Client: The target is the LTD domain of the intermediate filament protein ifa-1 from Caenorhabditis elegans. Its sequence is: SRQSFQRSAKGNVSIHEASPDGKFIVLQNTHRAKDEAIGEWKLKRRIDGKRENVYTLPRDFVLRAGKTLKIFARNQGVASPPDQLVYDAEDSFGSGNNVQTILFNKEGEERATHIQRQ

The starting design is a 73-residue minibinder: MKGKELNVVFDDKVVFARLVRVEEDDDYVTLYFKVLDDPKDPDKTITNETPDGSIFVLVNGEIKELPLEEVLQ

This is the structural model for those sequences.
């Protein structure tokens, strides 16, 4: 892989990985002891500034301290809560040359970003 | 080398941040920064993941690319 990536997070939940082909996204709670309630938060994926795919986390979901959550696109993996979930709307979150994945809280505020550049 | 403070270019914006962690694997060097100039979000972090660990910074009004060895100084 010869791509470059930038990430930002306003707190303990980050977008650790957002696969270029759109097959999965990985969220990580980077705090050693503090759990994060992220139920109903939304992931939005923008492809070359235009297309947008949206995934909403289950109600009452908690990402435990130090844990990751892998969210597969449809048919790309198996659900195994709380560690693995499936976005069952499409077989991909989308792919392109410039891909932005953004995590929003319930209030619509941006909490984390993942930026892929070709 | 913890503690270096830089005006890092992130997503076409400039963010004042302190280097707090460096990770290397076979393909990438990942630089972790704590953001210092966002009082609304005091826990804000950014990361930069590239094959060689270089980053773009603002120095004296000019954007420069710093190689990893200069970032670690």
């Amino acid at each position: 892989s010869r791509q470059s990536f930038q990430r930002s997070a306003k707190g303990n939940v980050s977008i650790h990985e957002a696969s270029p082909d759109g097959k999965f996204i990985v969220l990580q709670n980077t705090h050693r002891a503090k759990d994060e309630a992220i139920g109903e938060w939304k992931l939005k994926r923008r492809i070359d500034g235009k297309r947008e795919n949206v995934y909403t986390l289950p109600r009452d979901f908690v990402l435990r301290a130090g844990k990751t959550l892998k969210i597969f696109a449809r048919n790309q993996g198996v659900a195994s809560p709380p560690d693995q979930l499936v976005y069952d709307a499409e077989d991909s979150f989308g792919s392109g040359n410039n891909v932005q994945t953004i995590l929003f809280n319930k209030e619509g505020e941006e909490r984390a970003t993942h930026i892929q550049r070709q | 080398m913890k503690g270096k403070e830089l005006n890092v270019v992130f997503d076409d914006k400039v963010v004042f941040a302190r280097l707090v962690r460096v990770e290397e694997d076979d393909d990438y060097v990942t630089l972790y920064f704590k953001v210092l100039d966002d009082p609304k979000d005091p826990d804000k972090t950014i990361t930069n993941e590239t094959p060689d660990g270089s980053i773009f910074v603002l120095v004296n009004g000019e954007i420069k690319e710093l190689p990893l060895e200069e970032v670690l100084q």

Where does it sit?

Consultant: Along a strand near the target's N-terminus, Phe5 to Ala9, also reaching the target's Lys10, Ile115 and Arg117. The binder's fourth strand pairs with that strand, backbone to backbone. Every structure and binding outcome discussed here is predicted by computer, not measured.

Client: What does binder Thr45 to Val do?

Consultant: Thr45, in the pairing strand, shares a backbone hydrogen bond with target Ala9. The mutant is an equivalent predicted binder and is not kept. Valine preserves that bond, so the hydroxyl seems dispensable.

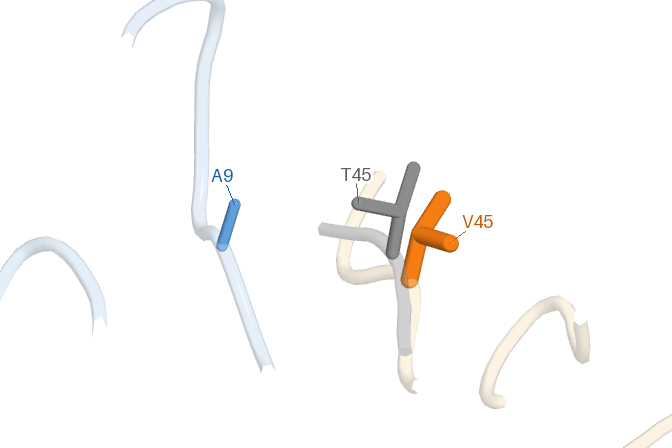
Thr45 to Val beside target Ala9, with the old side chain gray, the new one orange and target residues blue. The close-ups each come from a single predicted structure, whose polar contacts are dashed; a bond that most other predictions lack is treated as absent in the text.

Client: And Thr47 to Ser with Glu49 to Lys?

Consultant: Both lie in the pairing strand. Thr47 hydrogen-bonds to and rests against target Arg7, while Glu49 contacts target Phe5 and forms a salt bridge with that arginine. Predicted binding is about unchanged, so the starting design stays. The backbone pairing survives, but the salt bridge and the threonine's packing go, and binder Tyr32 gains a hydrogen bond to the arginine.

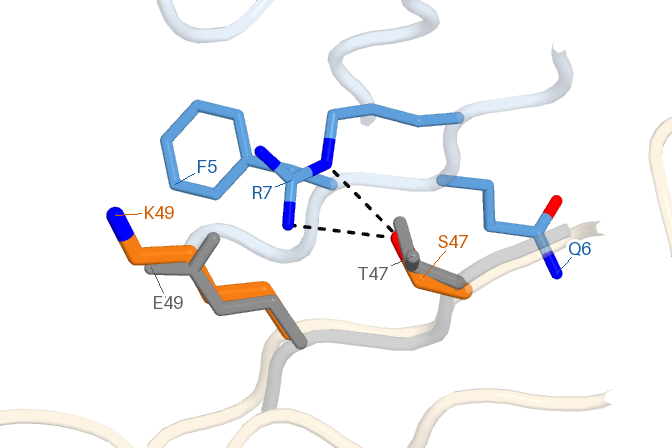
Thr47 to Ser and Glu49 to Lys, with target Phe5, Gln6 and Arg7.

Client: What about Thr47 to Ser alone?

Consultant: Removing this methyl group beside target Arg7 gives a better predicted binder, now the best design so far. Serine keeps the hydrogen bonds and loses the packing, which does not explain the gain. By comparison, Glu49 to Lys appears to cancel the benefit, perhaps by putting a positive charge near the arginine.

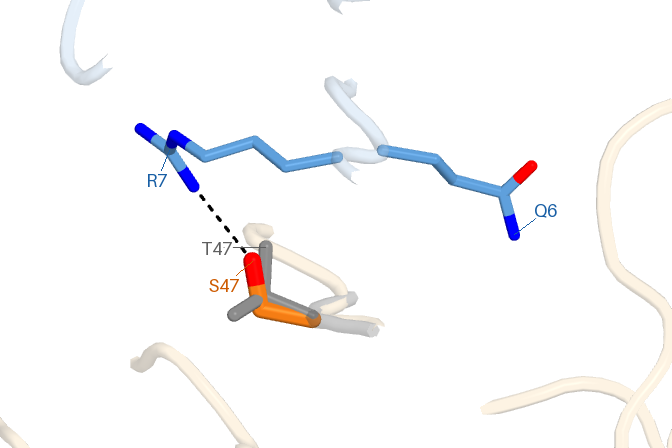
Thr47 to Ser, with target Gln6 and Arg7.

Client: Suppose Lys44 to Arg comes with Glu49 to Lys.

Consultant: Lys44, in a loop, only grazes target Ser8, Ala9 and Lys10; Glu49 has its salt bridge to target Arg7. This is a poorer predicted binder, and it is dropped. Arg44 gains a hydrogen bond to target Ser8, but the bridge disappears. The charge reversal is the likelier cause, though this pair alone cannot show that.

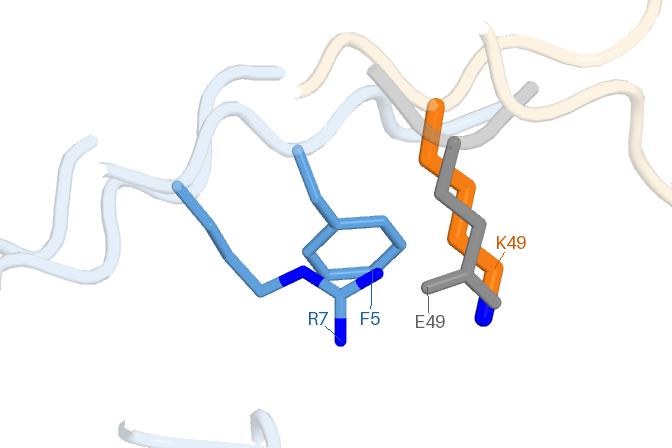
Glu49 to Lys, with target Phe5 and Arg7.

Client: How does Asp12 to Trp fare?

Consultant: In the best design so far, this loop residue just brushes target Arg117. The mutant is neither a better nor a poorer predicted binder, and is set aside. Tryptophan hardly reaches the arginine either. Binder Asp11 loses its salt bridge to target Arg117 while binder Asp27 gains one to target Arg2, possibly an even trade.

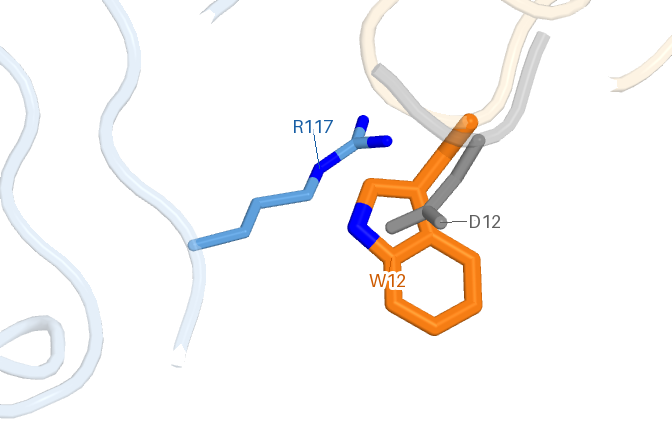
Asp12 to Trp, with target Arg117.

Client: And Val9 to Gln plus Pro51 to His?

Consultant: Val9, in the first strand, hydrogen-bonds through its backbone to target Gln6, and loop residue Pro51 skims target Gln3. The result is a comparable predicted binder, so neither mutation stays. Gln9 keeps the backbone bond, and His51 hydrogen-bonds to target Arg2 and Gln3. Contacts so near a chain end may be too mobile to help.

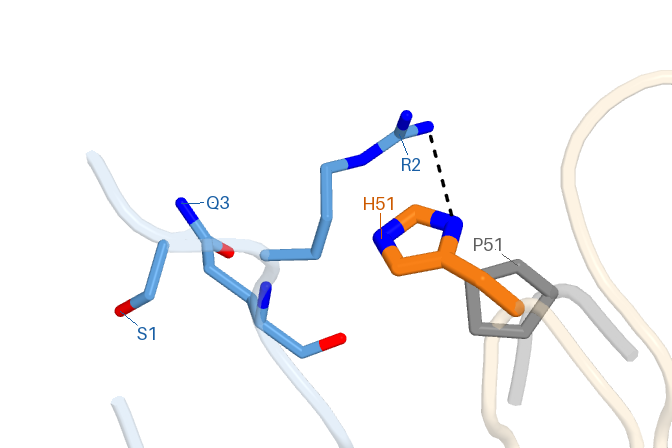
Pro51 to His, with target Ser1, Arg2 and Gln3.

Client: What happens with Asp41 to Asn and Phe56 to Leu?

Consultant: Asp41, in a loop, lies against target Lys10 and forms a salt bridge with it; Phe56, in the fifth strand, has no lasting target contact. The mutant is a slightly better predicted binder, and both mutations carry forward. Asn41 still touches the lysine without the bridge, binder Lys44 now joins it, and Leu56 stays off the interface. Neither mutation can be credited separately.

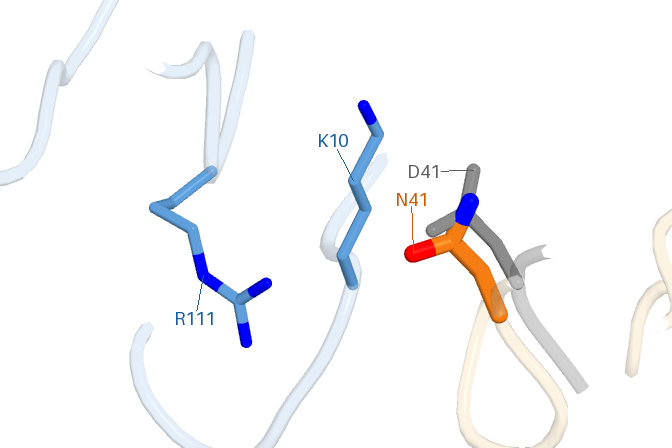
Asp41 to Asn, with target Lys10 and Arg111.

Client: From there, what about Asn41 to Trp with Asp43 to Arg?

Consultant: Asn41 leans on target Lys10, while its loop neighbor Asp43 lightly meets target Ala9 to Gly11. Predicted binding stays level, and the pair is not adopted. Tryptophan spreads over target Lys10 and Arg111, but binder Lys44 loses its contact, which may offset the added surface.

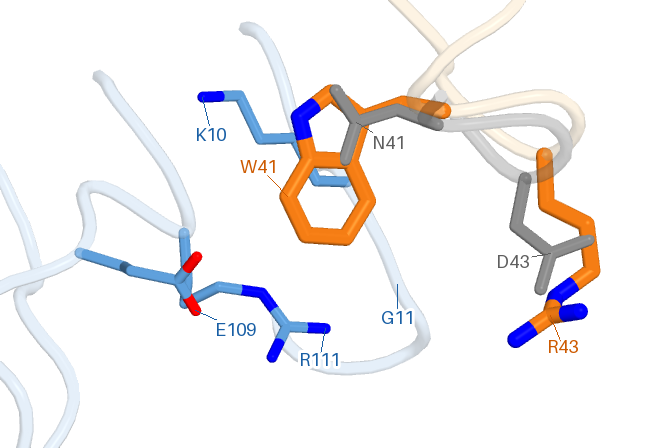
Asn41 to Trp and Asp43 to Arg, with target Lys10, Gly11, Glu109 and Arg111.

Client: And Phe10 to Glu together with Ile46 to Ala?

Consultant: Phe10, in the binder's first strand, nestles against target Gln6, Arg7, Ser8 and Ile115; Ile46, in the pairing strand, covers target Ser8. Together the mutations make a poorer predicted binder and are discarded. Glu10 reaches only target Gln6, and Ala46 makes little contact. Lost hydrophobic packing is the probable reason, though each position's share is unclear.

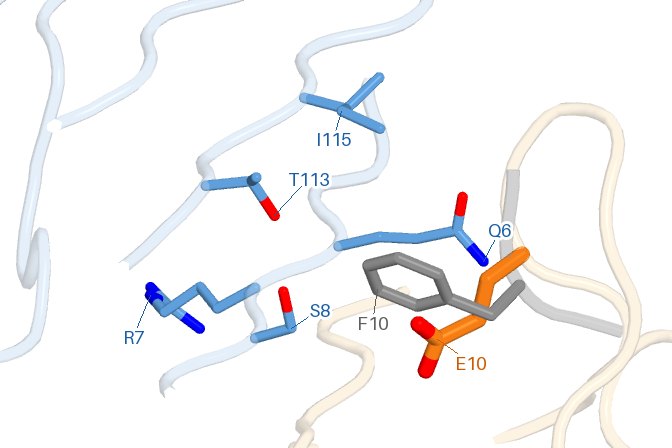
Phe10 to Glu, with target Gln6, Arg7, Ser8, Thr113 and Ile115.

Client: What does Asp11 to Asn change?

Consultant: This loop aspartate bonds through its backbone to target Gln6, touches target Ile115 and pairs its charge with target Arg117. The mutant is a similar predicted binder and is not retained. Only the salt bridge goes, suggesting that it contributes little.

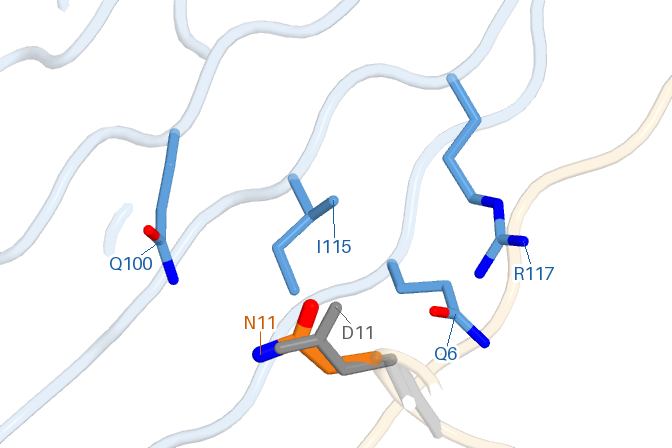
Asp11 to Asn, with target Gln6, Gln100, Ile115 and Arg117.

Client: How about Val9 to Ile?

Consultant: Val9 offers just its backbone bond to target Gln6. Isoleucine makes a better predicted binder, which becomes the best design so far. The contacts are the same, so they give no explanation. The larger branched side chain might steady the binder's own strand.

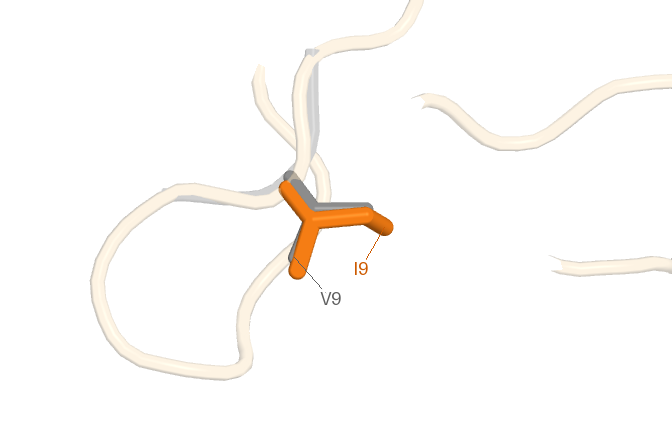
Val9 to Ile, with no target residue close enough to draw.

Client: And Phe10 to Val?

Consultant: The ring spans target Gln6, Arg7, Ser8 and Ile115. This mutant is a far poorer predicted binder and is rejected. Valine touches only target Gln6, and binder Asp11 loses its backbone bond to that residue. Being hydrophobic is apparently not enough here; the side chain probably needs the ring's size and reach.

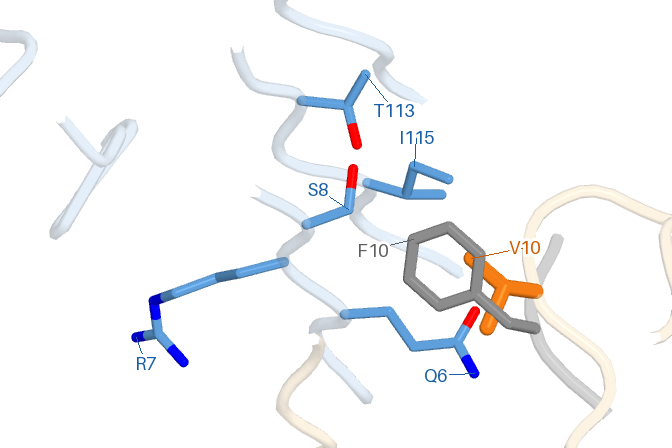
Phe10 to Val, with target Gln6, Arg7, Ser8, Thr113 and Ile115.

Client: What if Asp11 to Asn is combined with Lys44 to Arg?

Consultant: Asp11 has its salt bridge to target Arg117, and Lys44 now rests on target Lys10. As a predicted binder the mutant is about equal, so nothing carries forward. Asn11 hydrogen-bonds to the arginine instead, and Arg44 adds a hydrogen bond to target Ser8. Such polar bonds may gain little over bonds to water.

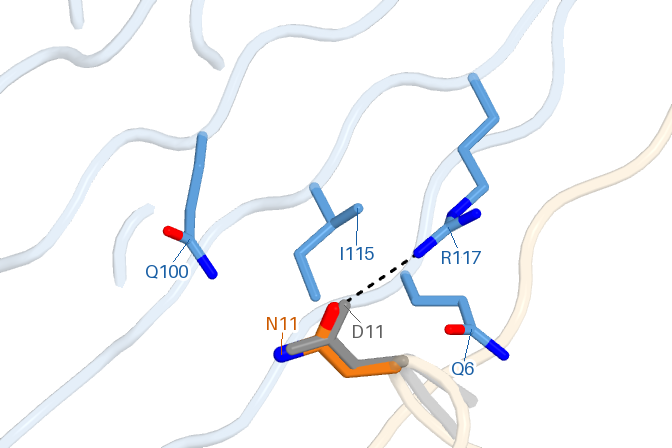
Asp11 to Asn in the double mutant, with target Gln6, Gln100, Ile115 and Arg117.

Client: And Asp11 to Asn alone, now that Ile9 is present?

Consultant: Asp11 still meets target Gln6, Ile115 and Arg117. Again predicted binding hardly moves, and aspartate stays. Asparagine keeps the first two contacts without the salt bridge, so the charge again looks optional.

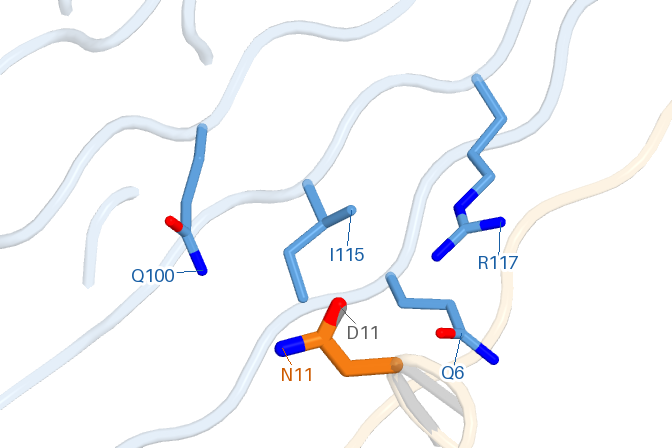
Asp11 to Asn, with target Gln6, Gln100, Ile115 and Arg117.

Client: What about Tyr32 to Phe?

Consultant: Tyr32, in the third strand, makes no consistent target contact in this design. The mutant is an equivalent predicted binder and is passed over. Phenylalanine makes none either, so the hydroxyl seems to matter little.

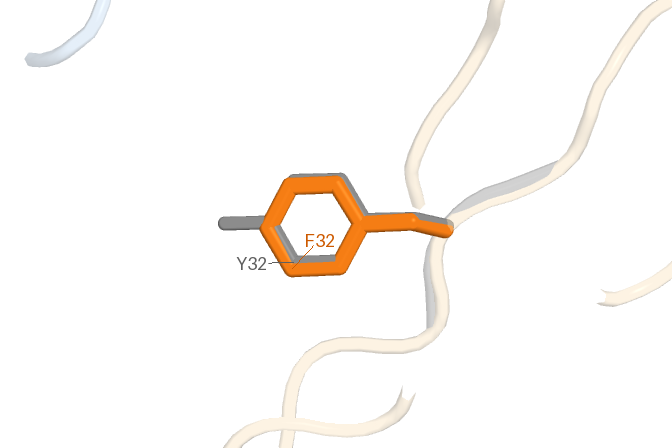
Tyr32 to Phe, with no target residue near enough to show.

Client: And Lys44 to Arg by itself?

Consultant: Lys44 lies against target Lys10. The swap leaves a comparable predicted binder, so lysine remains. Arginine keeps that contact and adds the hydrogen bond to target Ser8, to no evident benefit. This supports blaming Glu49 to Lys for the earlier pair's decline, although the surrounding design differs.

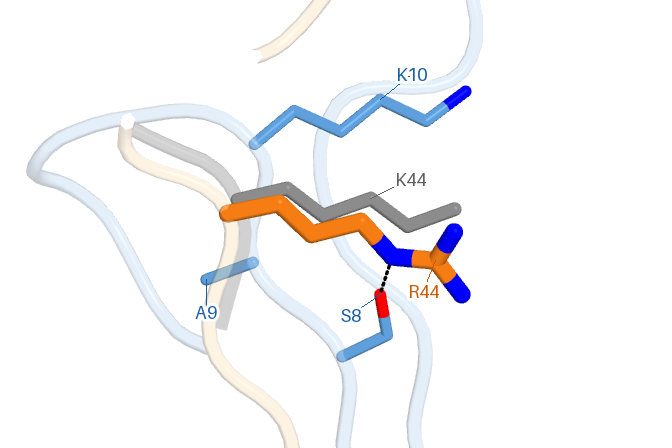
Lys44 to Arg, with target Ser8, Ala9 and Lys10.

Client: Which design comes out best overall?

Consultant: The one carrying Val9 to Ile, Asp41 to Asn, Thr47 to Ser and Phe56 to Leu. It is a far better predicted binder than the start, with a confidently modelled interface: MKGKELNVIFDDKVVFARLVRVEEDDDYVTLYFKVLDDPKNPDKTISNETPDGSILVLVNGEIKELPLEEVLQ

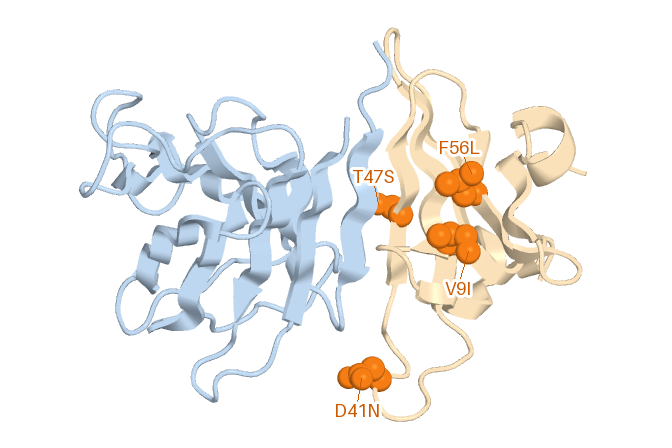
The whole final complex, target pale blue and binder pale orange, with side chains that differ from the start as orange spheres.

Client: So what does this target want from a binder?

Consultant: The predictions favor a paired strand, with binder positions 45, 47 and 49 bonded to the backbones of target Ala9, Arg7 and Phe5. Position 45 accepts threonine or valine, 47 prefers serine to threonine, and 49 does better with glutamate than lysine, probably because it faces target Arg7.

Beside that strand, they favor phenylalanine at binder position 10, reaching from the target's strand to its Ile115, and isoleucine at binder position 9. Binder Ile46 on target Ser8 is sensible to retain, though it is never varied alone. Binder Tyr28 on target Phe5 and binder Asn48 on target Gln6 also line the interface, but are untested.

They argue against replacing the binder's Phe10 with something smaller or reversing the charge of its Glu49. Extra bulk or hydrogen bonds in the surrounding loops bring no clear predicted gain.